Scientist: The target is a bacterial GAF domain-containing protein: MFQAMPYDGTRSERFEAVLAQLGALMKDEPNPIANLANAAALLKFSLTDTNWAGFYLYDGNELVLGPFQGMPACIRIPIGRGVCGTAANERRTLVVDDVHAFPGHIACDAASNSEIVVPLIKDGQLLGVLDVDSPLKHRFSDEERRFLERFAAMVSEVL

The starting design is a 63-residue minibinder: DLEGFSKKLSDEEAAKLFKELAKLYKEAREKGDKKAKSKYFFMLIDIAVDHHMLKEFIRAIFA

Where do they meet?

Colleague: Every structure and binding effect here is a computational prediction, not a measurement. The binder's third and fourth helices lie against a helical face of the target, where Leu19, Ala20, Ala153 and Met154 offer nonpolar surface alongside charged Glu13, Glu16, Lys27, Arg150 and Glu157.

Scientist: If you tried Phe41Val+Phe62Val in the binder, what would you anticipate for binding?

Colleague: A predicted decline. Phe41 in helix 3 covers target Glu16, Leu19 and Ala20, while valine reaches only Glu16. In helix 4, position 62 keeps target Ala24 but trades Ala20 for Gly23 and Lys27. The binder shifts, perhaps because it loses so much aromatic bulk.

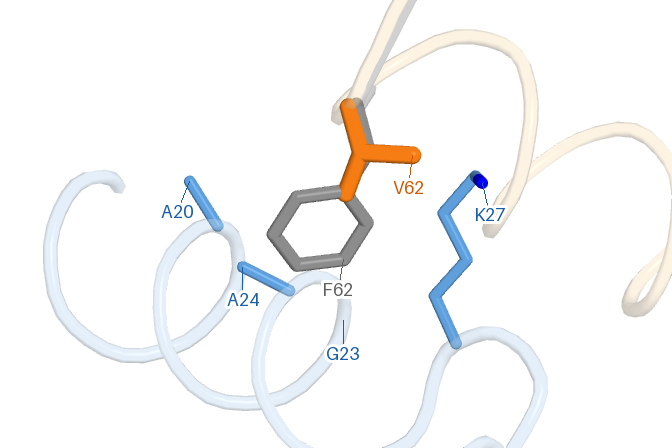
Phe62Val near target Ala20, Gly23, Ala24 and Lys27, with the old binder overlaid on the new pose (old side chain gray, new orange, target blue). These views use one predicted model apiece and draw its polar contacts as dashes; the text counts only contacts that most of the models share.

Scientist: Is Val49Ile an upgrade?

Colleague: More of a sidegrade, as modelled. The larger helix 3 residue keeps target Ala153 and adds Arg150, but losses elsewhere, including binder His52's hydrogen bond to target Glu157, may offset that.

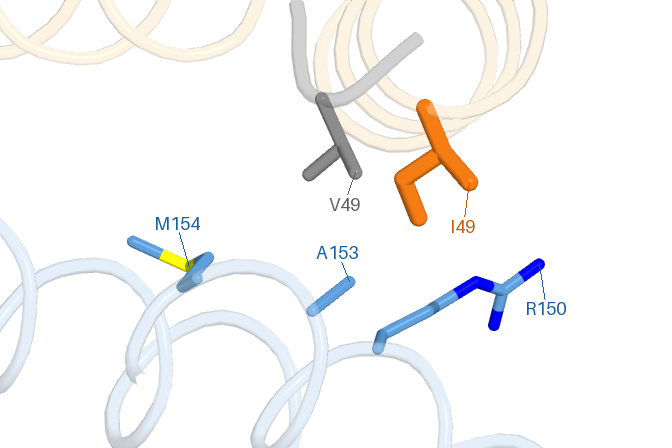
Val49Ile beside target Arg150, Ala153 and Met154.

Scientist: Say what Lys34Gln does to the interaction.

Colleague: It is predicted to loosen it. Lys34 in helix 3 rests against target Glu13, which glutamine only grazes, and binder Ser38 loses its hydrogen bond to target Ser12. Removing a positive charge beside glutamate is the likely cost.

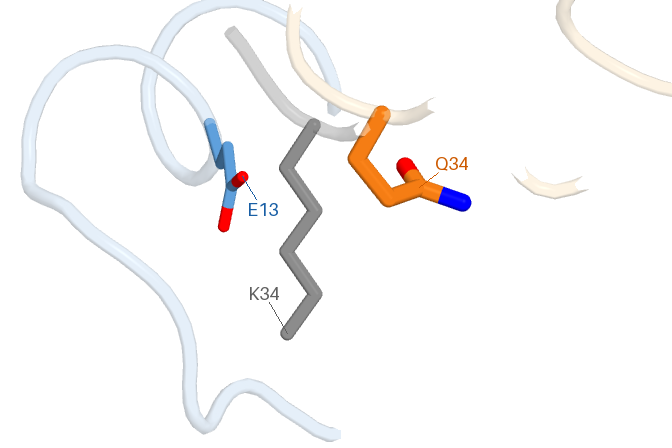
Lys34Gln beside target Glu13.

Scientist: What would you anticipate from Lys34Arg+Phe42Tyr?

Colleague: A predicted improvement, making this the running best. Arg34 forms a salt bridge with target Glu13. Phe42 in helix 3 touches target Glu16, Leu19 and Arg150; tyrosine gives up Leu19 but hydrogen-bonds to the backbone of Ser12 and Glu16. Either swap could be responsible.

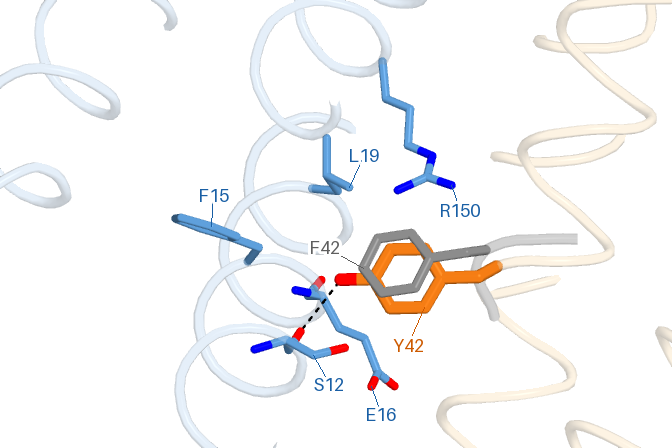
Phe42Tyr among target Ser12, Phe15, Glu16, Leu19 and Arg150.

Scientist: Is Tyr42Phe+Phe57Tyr an upgrade on that?

Colleague: No, a large predicted downgrade, with no reliable placement on the target. Position 42 loses its hydrogen-bonding hydroxyl, while Phe57 in helix 4 gains one where it meets target Met154. Burying that polar group could add to the cost.

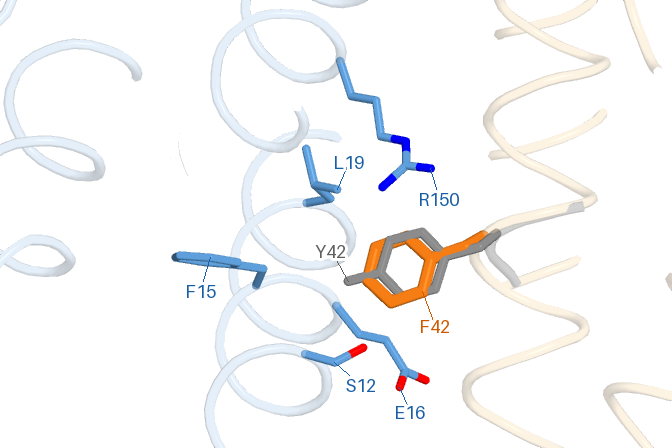
Tyr42Phe among target Ser12, Phe15, Glu16, Leu19 and Arg150.

Scientist: Say what Lys37Arg does.

Colleague: Nothing notable; the computed interaction holds. Either positive side chain bridges from helix 3 to target Glu16, and lysine stays.

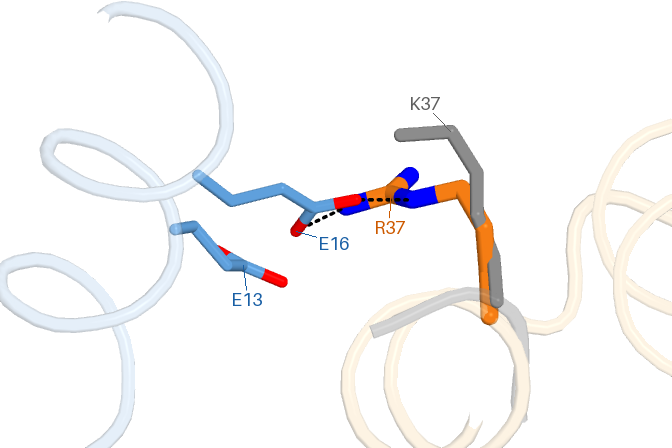
Lys37Arg beside target Glu13 and Glu16.

Scientist: What would you expect from Ile45Leu+Leu54Arg?

Colleague: A steep predicted decline, leaving the binding arrangement uncertain. Ile45 in helix 3 lies against target Arg150 and Met154, and Leu54 in helix 4 against target Ala153, Met154 and Glu157. Arginine's charge may suit that partly nonpolar patch poorly, though this variant cannot separate the swaps.

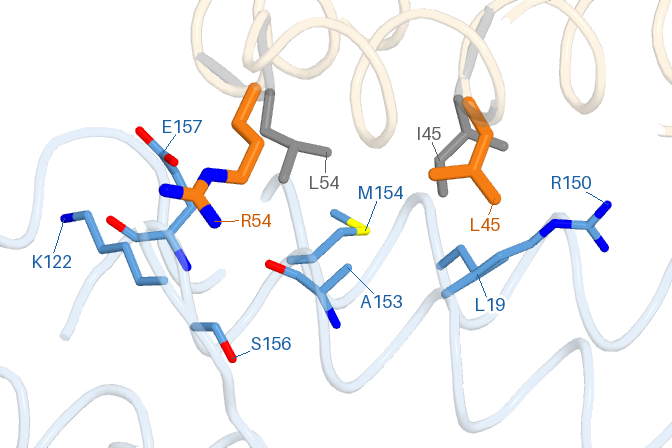
Ile45Leu+Leu54Arg overlaid on the earlier pose, near target Arg150, Ala153, Met154 and Glu157.

Scientist: Is Lys37Met+Asp46Arg an upgrade?

Colleague: No, a severe downgrade in the prediction, with no dependable pose. Both helix 3 positions normally make salt bridges, Lys37 with target Glu16 and Asp46 with target Arg150. Methionine removes one charge and arginine reverses the other, probably turning attraction into repulsion.

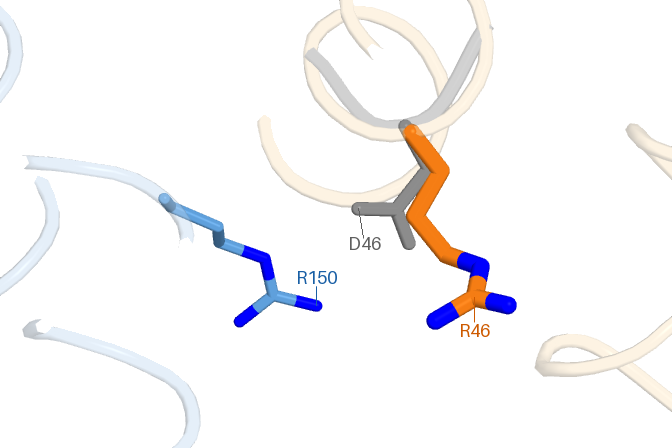
Asp46Arg overlaid on the earlier pose, beside target Arg150.

Scientist: Tell me what Val49Ile+Leu54Ile does to the interaction.

Colleague: It tightens the modelled interaction, and both swaps join the running best. Ile49 adds target Arg150 to its Ala153 contact, while Ile54 releases Ala153 and keeps Met154 and Glu157. Binder Lys55 also reaches target Glu157. Val49Ile alone makes little difference in the starting design, so the gain may come from Ile54 or from how the pair fits.

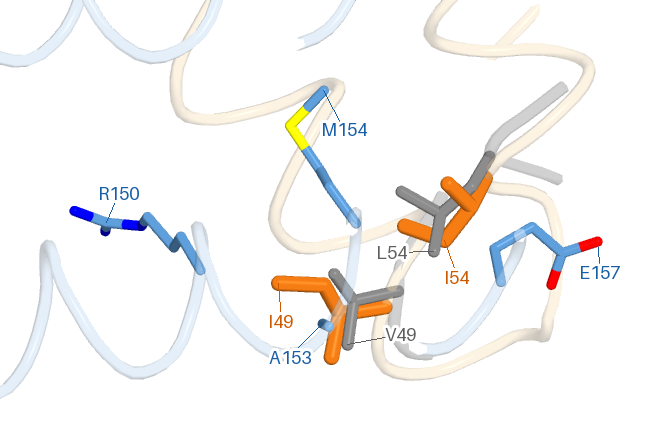
Val49Ile+Leu54Ile beside target Arg150, Ala153, Met154 and Glu157.

Scientist: If you tried Phe41Glu+Phe62Tyr, what would you anticipate?

Colleague: A large predicted decline, without a trustworthy pose. Glutamate replaces a ring lying on target Glu16 and Leu19, plausibly sacrificing packing and repelling Glu16. Tyrosine adds a hydroxyl near target Gly23 and Ala24, where room may be short.

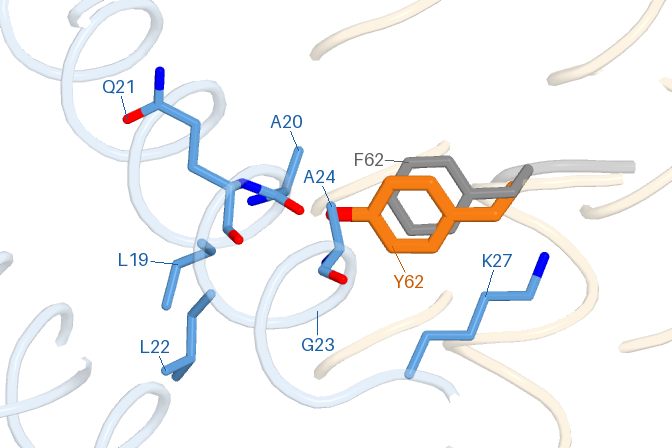
Phe62Tyr overlaid on the earlier pose, near target Ala20, Gly23, Ala24 and Lys27.

Scientist: Is Phe62Ala an upgrade?

Colleague: Yes, a predicted upgrade, and it carries forward. The ring against target Gly23 and Ala24 gives way to a methyl group touching Lys27. A small residue may let helix 4 settle more comfortably, which casts suspicion on Phe41Val in the earlier double valine variant.

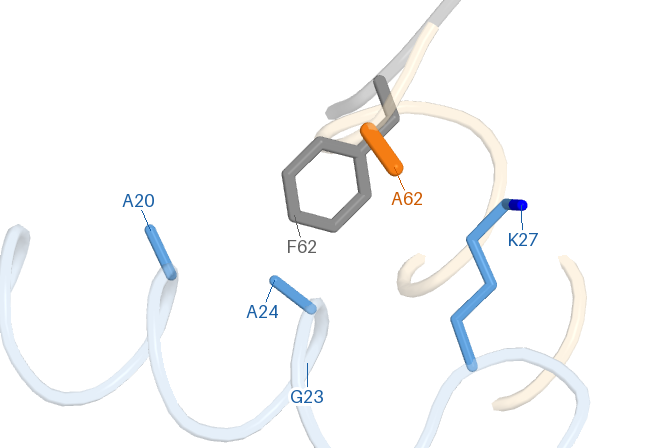
Phe62Ala beside target Ala20, Gly23, Ala24 and Lys27.

Scientist: Say what Phe41His+Asp46Arg does.

Colleague: It greatly loosens the predicted interaction, and no convincing pose emerges. Histidine is more polar than the ring covering target Glu16, Leu19 and Ala20, and arginine again replaces target Arg150's acidic partner. Both could hurt.

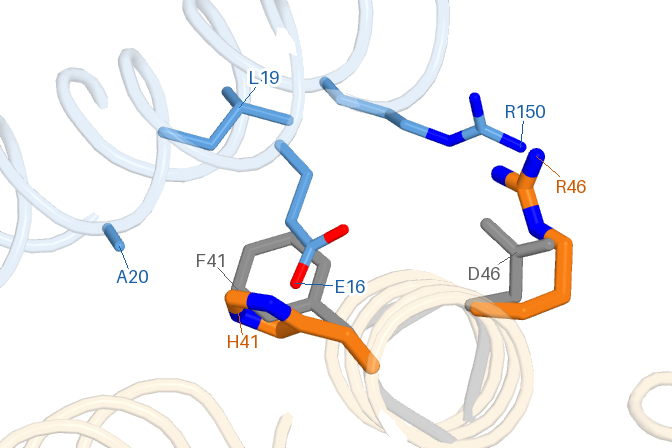
Phe41His+Asp46Arg overlaid on the earlier pose, near target Glu16, Leu19, Ala20 and Arg150.

Scientist: What would you expect from Tyr42Gln+Ile54Phe?

Colleague: A sharp computed decline. Gln42 hydrogen-bonds to target Glu16 and touches Arg150, but lacks tyrosine's bond to the Ser12 backbone. Phe54 keeps target Met154 and loses Glu157, and binder Lys37's salt bridge disappears too. The altered shapes seem to disturb the fit along both helices.

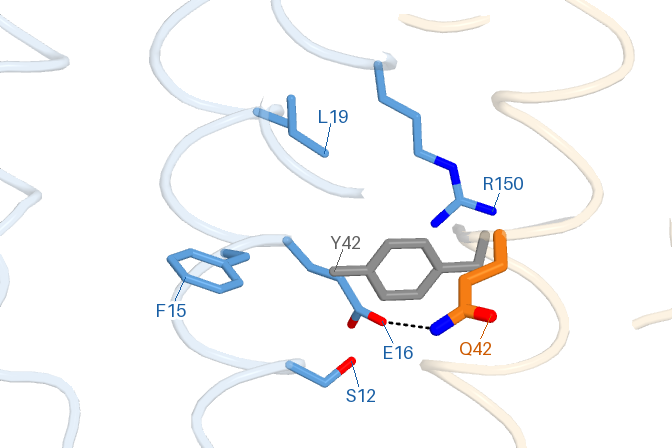
Tyr42Gln among target Ser12, Phe15, Glu16, Leu19 and Arg150.

Scientist: Is Ala15Arg an upgrade?

Colleague: No, a predicted sidegrade, so it is left out. Neither residue at this helix 2 position has a lasting contact with the target.

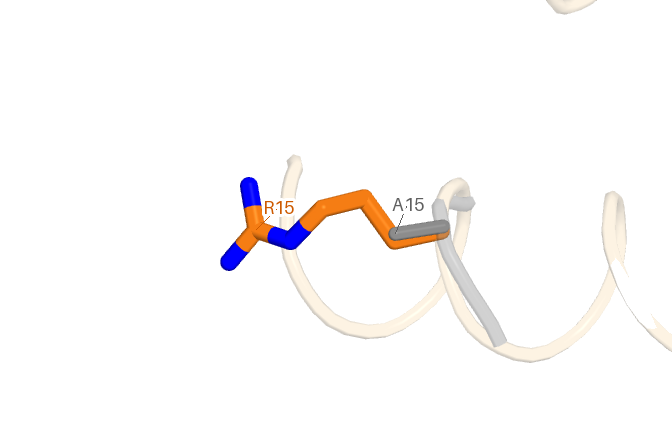
Ala15Arg, with no target residue close enough to draw.

Scientist: Say what Phe5Trp+Ile45Leu does to the interaction.

Colleague: The modelled interaction holds, and neither swap is kept. Position 5 in helix 1 makes no persistent target contact, and Leu45 touches target Arg150 and Met154 as isoleucine does. That tolerance points to Leu54Arg as the likelier problem in the earlier pairing.

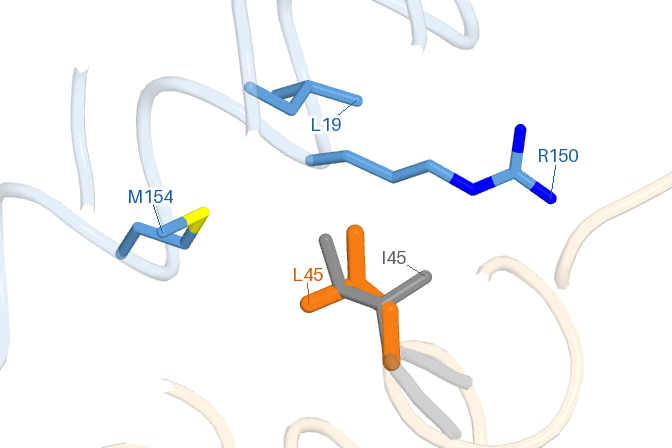
Ile45Leu beside target Leu19, Arg150 and Met154.

Scientist: What would you anticipate from Ser10Thr+Lys26Ala?

Colleague: Essentially no predicted change, so the running best stands. These binder positions, in a loop and helix 2 respectively, have no consistent target contact before or after.

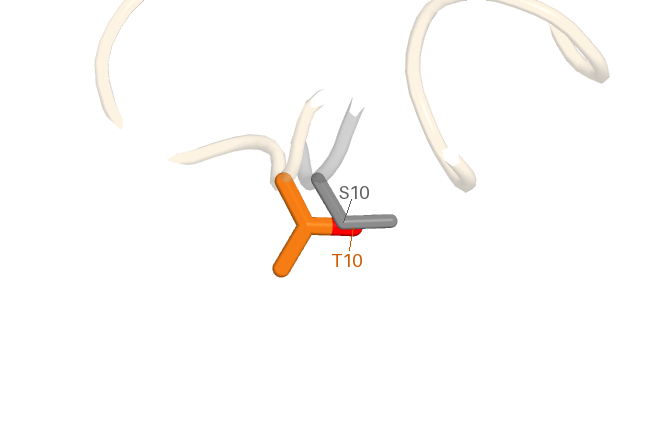
Ser10Thr, with no target residue close enough to draw.

Scientist: Which design is best overall?

Colleague: The one carrying Lys34Arg+Phe42Tyr+Val49Ile+Leu54Ile+Phe62Ala, with a confidently modelled interface and far better predicted binding than the start: DLEGFSKKLSDEEAAKLFKELAKLYKEAREKGDRKAKSKYFYMLIDIAIDHHMIKEFIRAIAA

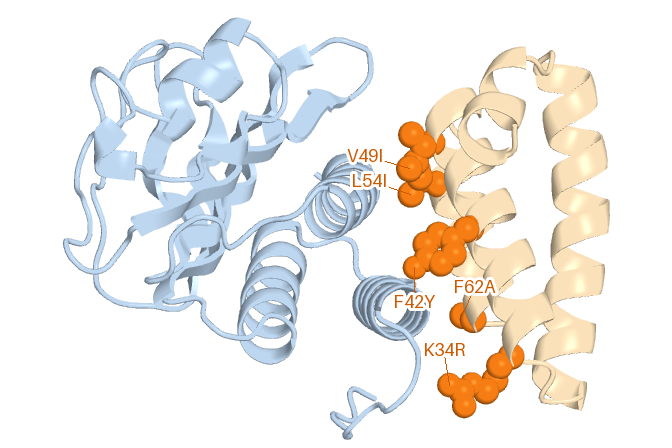
The final complex, with the target pale blue, the binder pale orange and the changed side chains as orange spheres.

Scientist: So what does this target want from a binder?

Colleague: The predictions favor complementary charges along binder helix 3: arginine at 34 for target Glu13, lysine or arginine at 37 for target Glu16, and aspartate at 46 for target Arg150. Between them, binder Phe41 covers target Leu19 and Ala20, and binder Tyr42 combines packing with backbone hydrogen bonds. Around target Ala153 and Met154 they favor nonpolar binder residues: isoleucine or leucine at 45, isoleucines at 49 and 54, and phenylalanine at 57. At 62, alanine does better than phenylalanine.

They disfavor glutamine at binder position 34. On the less direct evidence of paired swaps, they also argue against a small or polar residue at 41, replacing Tyr42, a positive charge at 46, arginine or phenylalanine at 54, and tyrosine at 57.